Side-chain changes in a minibinder against a putative NUDIX hydrolase

How can one small protein cover a surface that is partly oily and partly charged? The target, a putative NUDIX hydrolase, presents a helix on which leucines lie close to glutamates and arginines, with loops alongside. Burying a nonpolar group is generally favorable, whereas taking water from a charged group has a cost that new interactions must repay.

Target sequence: MTGAVRAVRSREVYRNPWMSVREDDIVHADGSPGSYGVVTKPDYALIIPRDNGLLHLVEQYRYPVGGRFWEFPQGSWPADAAGGAADLLARTELAEETGLRAGRLTPLGRIHVAYGYASQGCHVFLAEQLTAGRSQRERTESDMRQRAVDAAGWADLVGSGRITDAATLAAYTLLRMYDSGTRQPMPEGAESCTW

Starting binder, 79 residues: SKLTEADQKIAKHLFRKMVMRKKKPEDDLDLDAVKNLIIIVVEMYADPEEQLDVVGKVRGAGSAEEILEIFDDFLEENR

All structures and effects on binding described here are computed, not measured. Each variant is made from, and compared with, the best design so far, called the parent sequence. Target residues are identified as such, and all others belong to the binder.

1. Problem: Leu14, in the first helix, rests against target Thr92. What follows from changing Leu14 to Phe? Solution: The change is predicted to stabilize the complex and enters the parent sequence. Phe14 keeps the old contact and also reaches target Leu89, Glu93 and Glu96. Its broad ring probably covers more of the target helix, including the nonpolar stems of the glutamates.

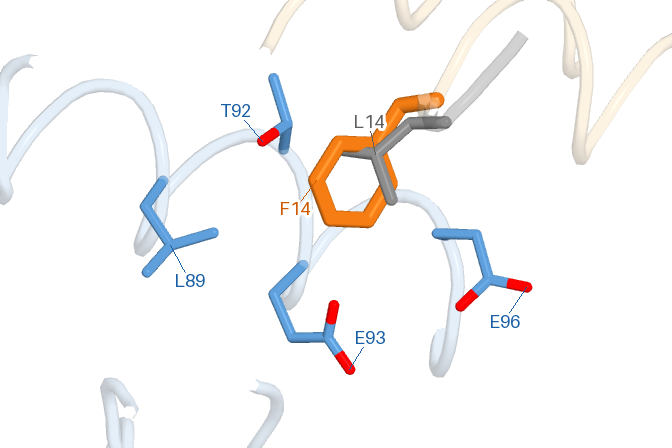
Leu14 to Phe beside target Leu89, Thr92, Glu93 and Glu96, with the old side chain gray, the new one orange and target residues blue. Dashes in these pictures mark polar contacts in a single prediction; only those that persist from model to model count as bonds in the text.

2. Problem: Lys23 lies in a loop and has no lasting contact with the target. How does Lys23 to Tyr fare? Solution: It is predicted to destabilize the complex, so lysine stays. Tyr23 only grazes target Thr140, while Lys17 loses its packing against target Glu96 and Arg21 loses its hydrogen bond to that residue's backbone. These losses may outweigh the contacts gained with target Arg134 and Gln136.

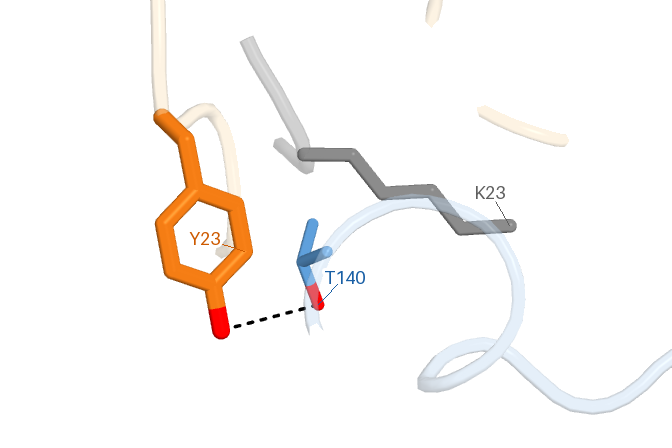
Lys23 to Tyr near target Thr140, with the old binder overlaid on the new pose.

3. Problem: Ile10, in the first helix, nestles among target Trp77, Gly84, Leu88 and Leu89. Ala33, in the second, brushes target Arg139. What happens with Ile10 to Glu and Ala33 to Leu? Solution: The pair is predicted to destabilize the complex greatly and is dropped. No reliable binding arrangement emerges, so the new contacts are unknown. Placing a charge in a nonpolar patch is a plausible cause, though Leu33 may contribute.

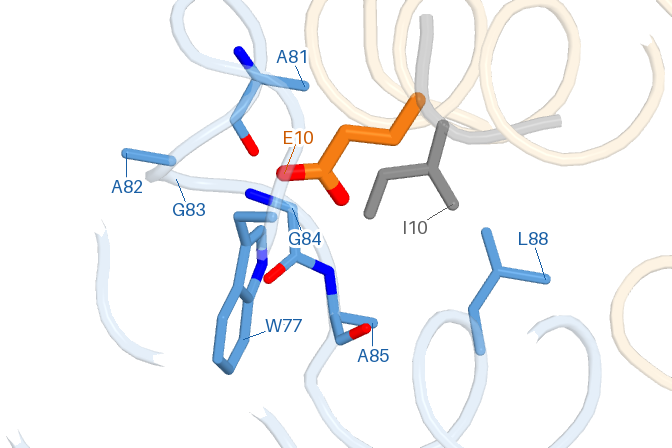
Ile10 to Glu, overlaid on the earlier pose, with target Trp77, Gly84, Ala85 and Leu88.

4. Problem: Early in the first helix, Ala6 touches target Gly83, while Asp7 hydrogen-bonds to the backbone of target Ala85 and leans on target Leu88. What do Ala6 to Asp and Asp7 to Glu do? Solution: Together they are predicted to destabilize the complex severely, and neither is kept. Asp6 gains hydrogen bonds to the target backbone at Ala82 and Gly84. Glu7 touches target Ala85 and Leu88 but lacks the original hydrogen bond, which may need the shorter reach of aspartate. Either change could be responsible.

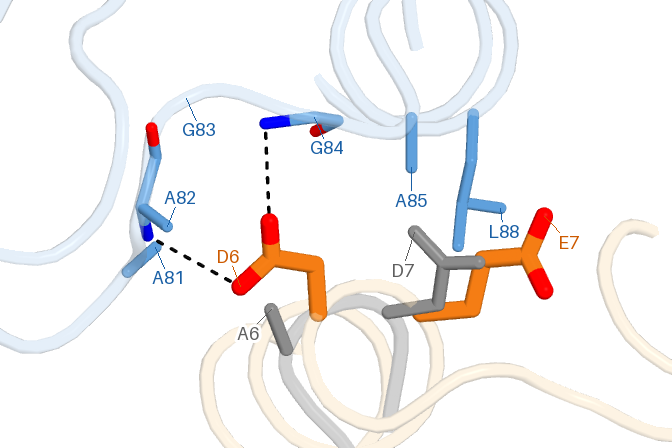
Ala6 to Asp and Asp7 to Glu beside target Ala81 through Ala85 and Leu88.

5. Problem: Along the second helix, Asn36 hydrogen-bonds to target Arg101, Leu37 meets target Thr92, and Tyr45 lies against target Leu88. What is the effect of Asn36 to Tyr, Leu37 to His and Tyr45 to Ser? Solution: A large destabilization of the complex is predicted, and the parent sequence stands. Tyr36 contacts target Ala95 and Arg101 without the hydrogen bond, His37 still meets target Thr92, and Ser45 has no steady partner. Losing both a polar link and nonpolar cover probably hurts, in unknown proportions.

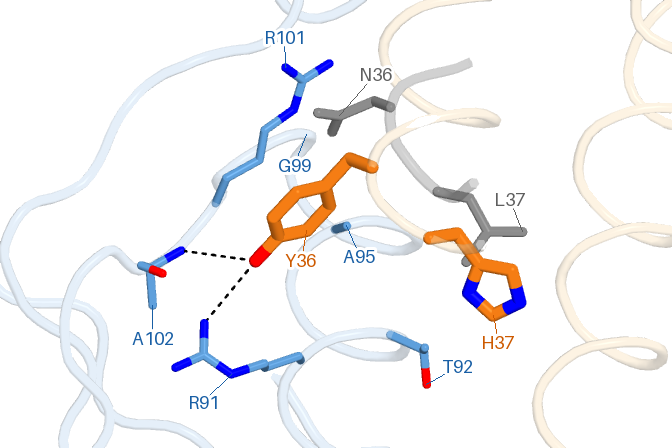
Asn36 to Tyr and Leu37 to His near target Thr92, Ala95 and Arg101.

6. Problem: Tyr45 rests on target Leu88 at the end of the second helix. What if the only change is Tyr45 to Ile? Solution: This is predicted to destabilize the complex greatly, so tyrosine remains. Ile45 makes no sustained contact with the target, and the other contacts are unchanged. Being nonpolar seems insufficient here without the reach of the ring.

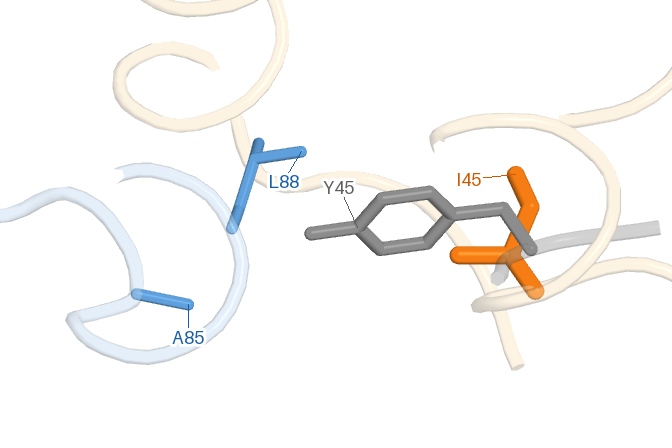
Tyr45 to Ile with target Ala85 and Leu88.

7. Problem: Lys9, in the first helix, touches target Asp80. Arg21, in the following loop, holds target Glu96 by a salt bridge and a backbone hydrogen bond, but lies near the like charge of target Arg139. How do Lys9 to Tyr and Arg21 to His fare? Solution: The variant is predicted to destabilize the complex strongly and is set aside. Tyr9 touches target Ala81, His21 loses its hold on the target, and Met18 no longer meets target Glu96. The loss of arginine's two links is the likelier cause, although it is not tested alone.

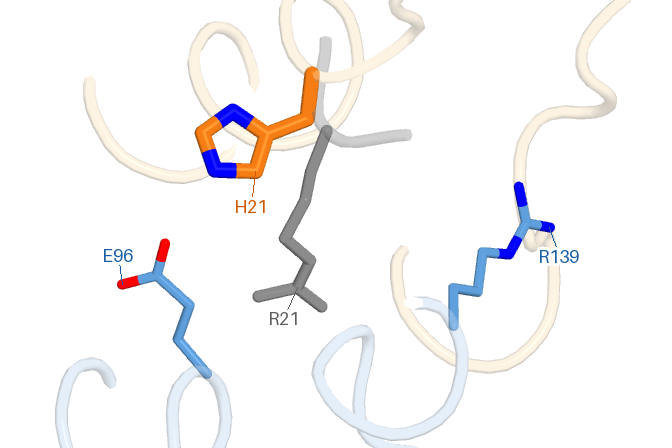
Arg21 to His with target Glu96 and Arg139.

8. Problem: Ile40, in the second helix, lies against target Arg91 and Arg101. Ala46, in a loop, and Glu77, in the fourth helix, have no regular target partner. What comes of Ile40 to Val, Ala46 to Gly and Glu77 to Lys? Solution: The three are predicted to stabilize the complex, and all join the parent sequence. Val40 keeps both arginine contacts, while Gly46 and Lys77 stay off the interface. Ile39 now reaches target Arg101, and Ala6 touches target Ala81. The smaller valine may let the helix settle differently, but no single change can be credited.

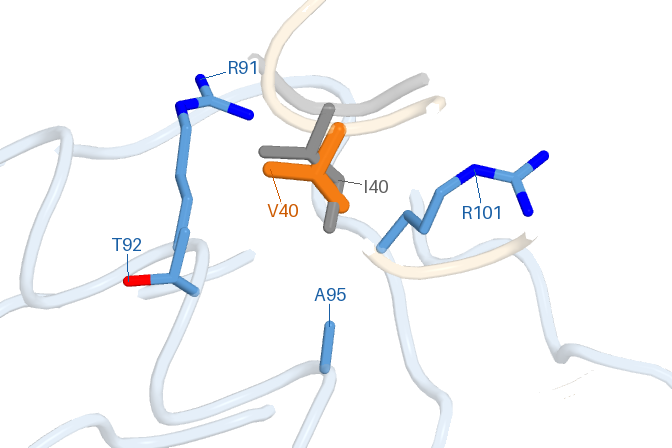
Ile40 to Val among target Arg91, Thr92, Ala95 and Arg101.

9. Problem: Val40 now contacts target Arg91 and Arg101. What does Val40 to Thr do? Solution: Threonine is predicted to destabilize the complex sharply, and valine is retained. Thr40 keeps target Arg91 but loses target Arg101, which forms a salt bridge with Glu43. Because valine and threonine are nearly the same shape, the likely cost is a hydroxyl group shielded from water where a methyl group used to sit.

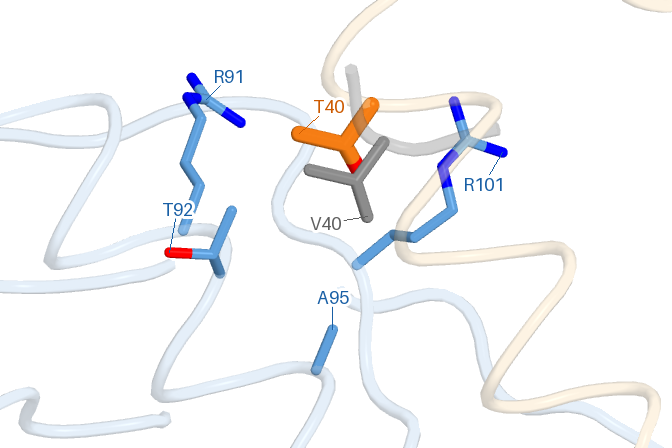
Val40 to Thr among target Arg91, Thr92, Ala95 and Arg101.

10. Problem: Lys17, in the first helix, forms a salt bridge with target Glu96, and loop residue Lys23 has no steady target contact. Met44, in the second helix, touches target Asp87, Leu88 and Arg91. What results from Lys17 to Asp, Lys23 to Glu and Met44 to Tyr? Solution: The complex is predicted to be greatly destabilized, so none is carried forward. Tyr44 keeps methionine's partners and adds a hydrogen bond to target Asp87, but neither new acid engages the target. Met18 and Arg21 also each lose a contact with target Glu96. Reversing the charge at position 17, opposite a glutamate, is a reasonable suspect among the three changes.

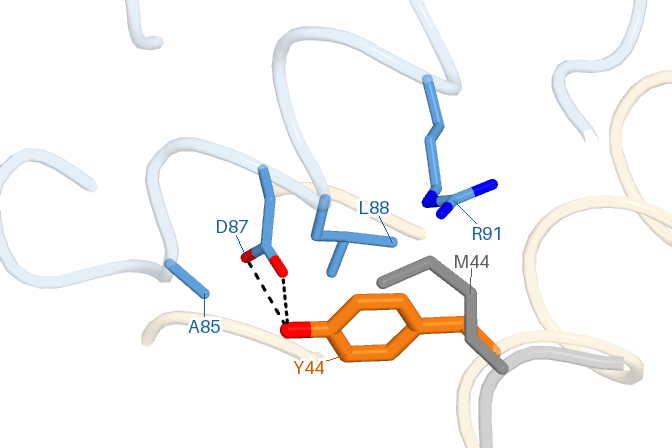
Met44 to Tyr with target Ala85, Asp87, Leu88 and Arg91.

11. Problem: Leu37 sits against target Thr92, midway along the binder's second helix. How does Leu37 to Thr compare? Solution: The predicted stability of the complex is about the same, and the parent sequence is kept. Thr37 only skims target Thr92, Ala95 and Glu96, while Arg21 and Ile39 lose contacts. Leucine may contribute little here, though the contacts do not explain why the other losses are tolerated.

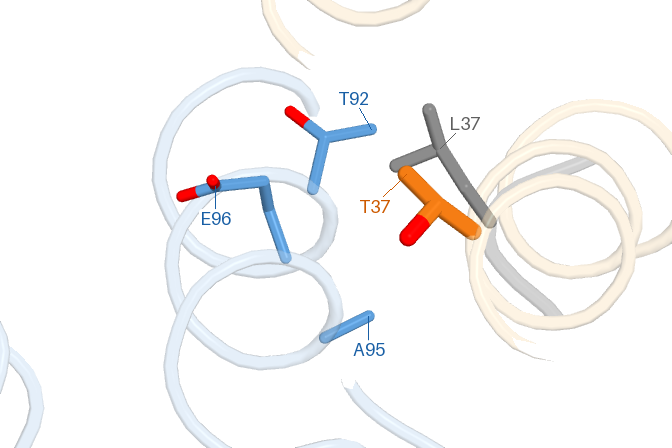
Leu37 to Thr facing target Thr92, Ala95 and Glu96.

12. Problem: Leu37 still touches target Thr92, and Asp53, in the third helix, has no consistent target contact. What about Leu37 to Met with Asp53 to Glu? Solution: This variant is predicted to stabilize the complex and becomes the parent sequence. Met37 spans target Thr92, Ala95 and Glu96, while Glu53 stays off the interface. Val40 gains target Thr92 and Glu43 pairs with target Arg101, although some first-helix contacts lapse. Flexible, unbranched methionine probably follows the surface better, but a contribution from Glu53 cannot be excluded.

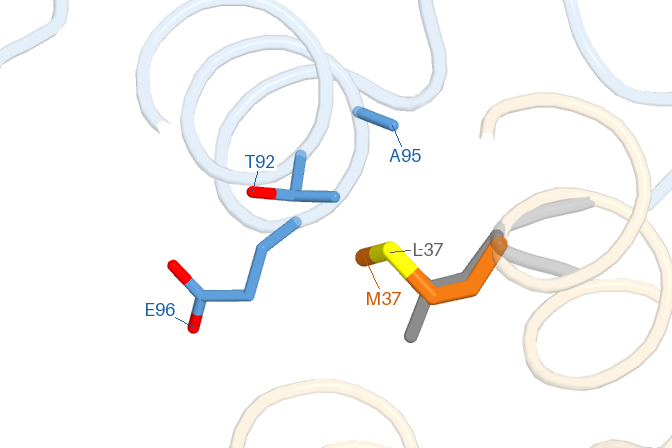
Leu37 to Met facing target Thr92, Ala95 and Glu96.

13. Problem: Ile10 contacts target Gly84, Leu88 and Leu89. In the second helix, Asp32 touches target Ser135, and Met37 covers target Thr92, Ala95 and Glu96. What follows from Ile10 to Asn, Asp32 to Thr and Met37 to Lys? Solution: They are predicted to destabilize the complex severely and are discarded. The binder adopts a different pose, in which Lys37 forms a salt bridge with target Glu96 while Asn10 and Thr32 have no steady partners. As in variant 3, a polar residue at position 10 may remove a nonpolar anchor, but again it is not the only change.

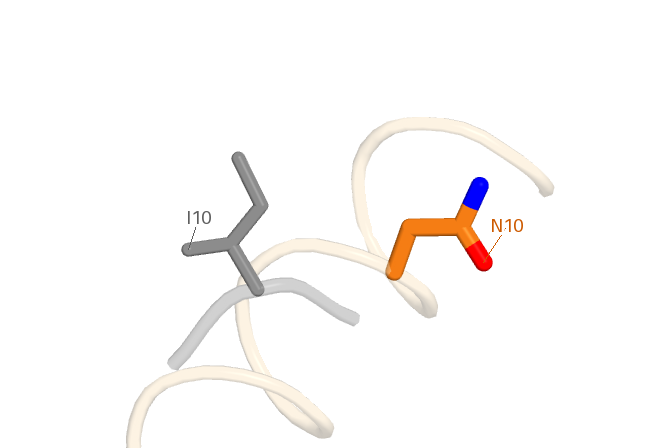
Ile10 to Asn, with the old binder overlaid on the new pose and no target residue near enough to draw.

14. Problem: Glu43, in the second helix, forms a salt bridge with target Arg101. What is the effect of Glu43 to Asp? Solution: The change is predicted neither to stabilize nor to destabilize the complex appreciably, and glutamate stays. The shorter Asp43 loses the bridge, and Asp30 loses a hydrogen bond to target Ser135. These links may be worth little more than the interactions with water that replace them.

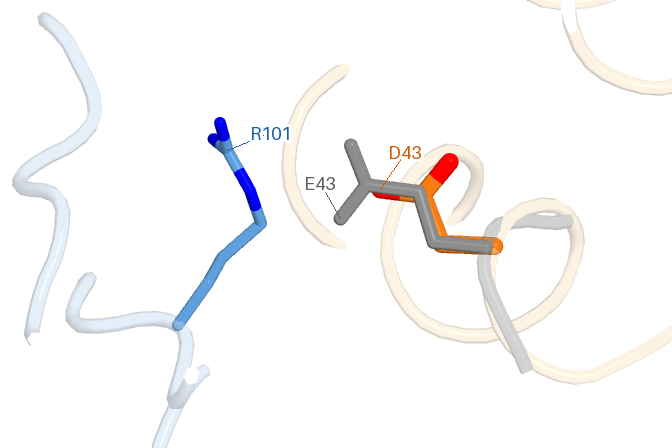
Glu43 to Asp with target Arg101.

15. Problem: Lys17 pairs its positive charge with target Glu96. How does Lys17 to Arg fare? Solution: Arginine is predicted to destabilize the complex, so lysine is kept. Arg17 bridges to both target Glu93 and Glu96, and Ile10 regains target Trp77. However, Arg21 and Asp30 lose their hydrogen bonds to the target, and Val40 parts from target Thr92. Accommodating the bulkier group may cost more than the extra salt bridge returns.

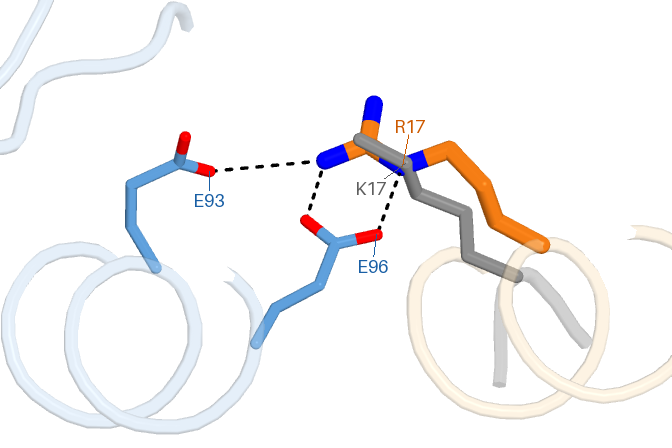
Lys17 to Arg with target Glu93 and Glu96.

16. Problem: Phe14 lies across target Leu89, Thr92, Glu93 and Glu96. What happens with Phe14 to Ile? Solution: Destabilization of the complex is predicted, and phenylalanine remains. Ile14 keeps the other partners but misses target Leu89, and Met37 and Val40 lose some packing. Leucine at this position also misses target Leu89, which suggests that the ring's reach matters.

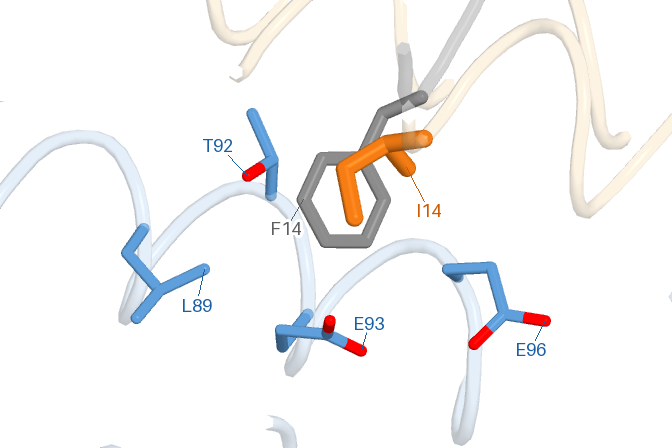
Phe14 to Ile beside target Leu89, Thr92, Glu93 and Glu96.

The best design overall is variant 12, whose complex is predicted to be far more stable than that of the starting binder. It carries Leu14 to Phe, Leu37 to Met, Ile40 to Val, Ala46 to Gly, Asp53 to Glu and Glu77 to Lys.

Final binder: SKLTEADQKIAKHFFRKMVMRKKKPEDDLDLDAVKNMIIVVVEMYGDPEEQLEVVGKVRGAGSAEEILEIFDDFLEKNR

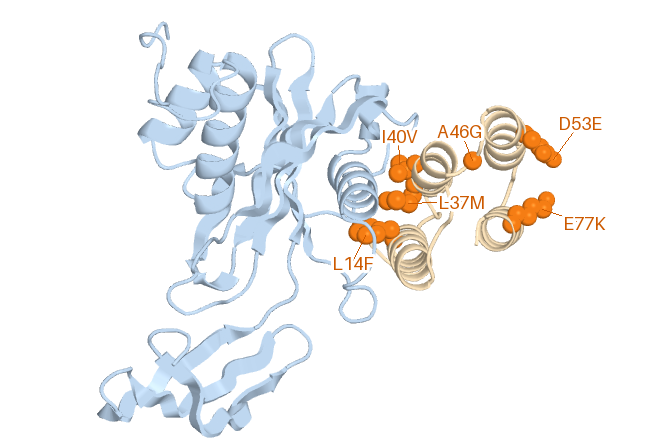
The final complex, with the target pale blue, the binder pale orange and the side chains that differ from the start as orange spheres.

The predictions favor a binder whose first two helices lay nonpolar side chains over target Leu88, Leu89, Thr92 and their neighbors. Single changes support aromatic rings at positions 14 and 45, and nonpolar valine over threonine at 40. Combined changes suggest, less firmly, isoleucine at 10 and methionine at 37, with Met44 completing the patch.

Around this core, the favored design holds target Glu96 with Lys17 and Arg21, the backbone of target Ala85 with Asp7, and target Arg101 with Asn36. Position 43 tolerates either acid. The predictions argue against isoleucine in place of either ring, tyrosine at 23 and arginine at 17, and more tentatively against a polar residue at 10 or an acid at 17. They give no reason to add a hydrogen bond or salt bridge at the expense of the existing fit.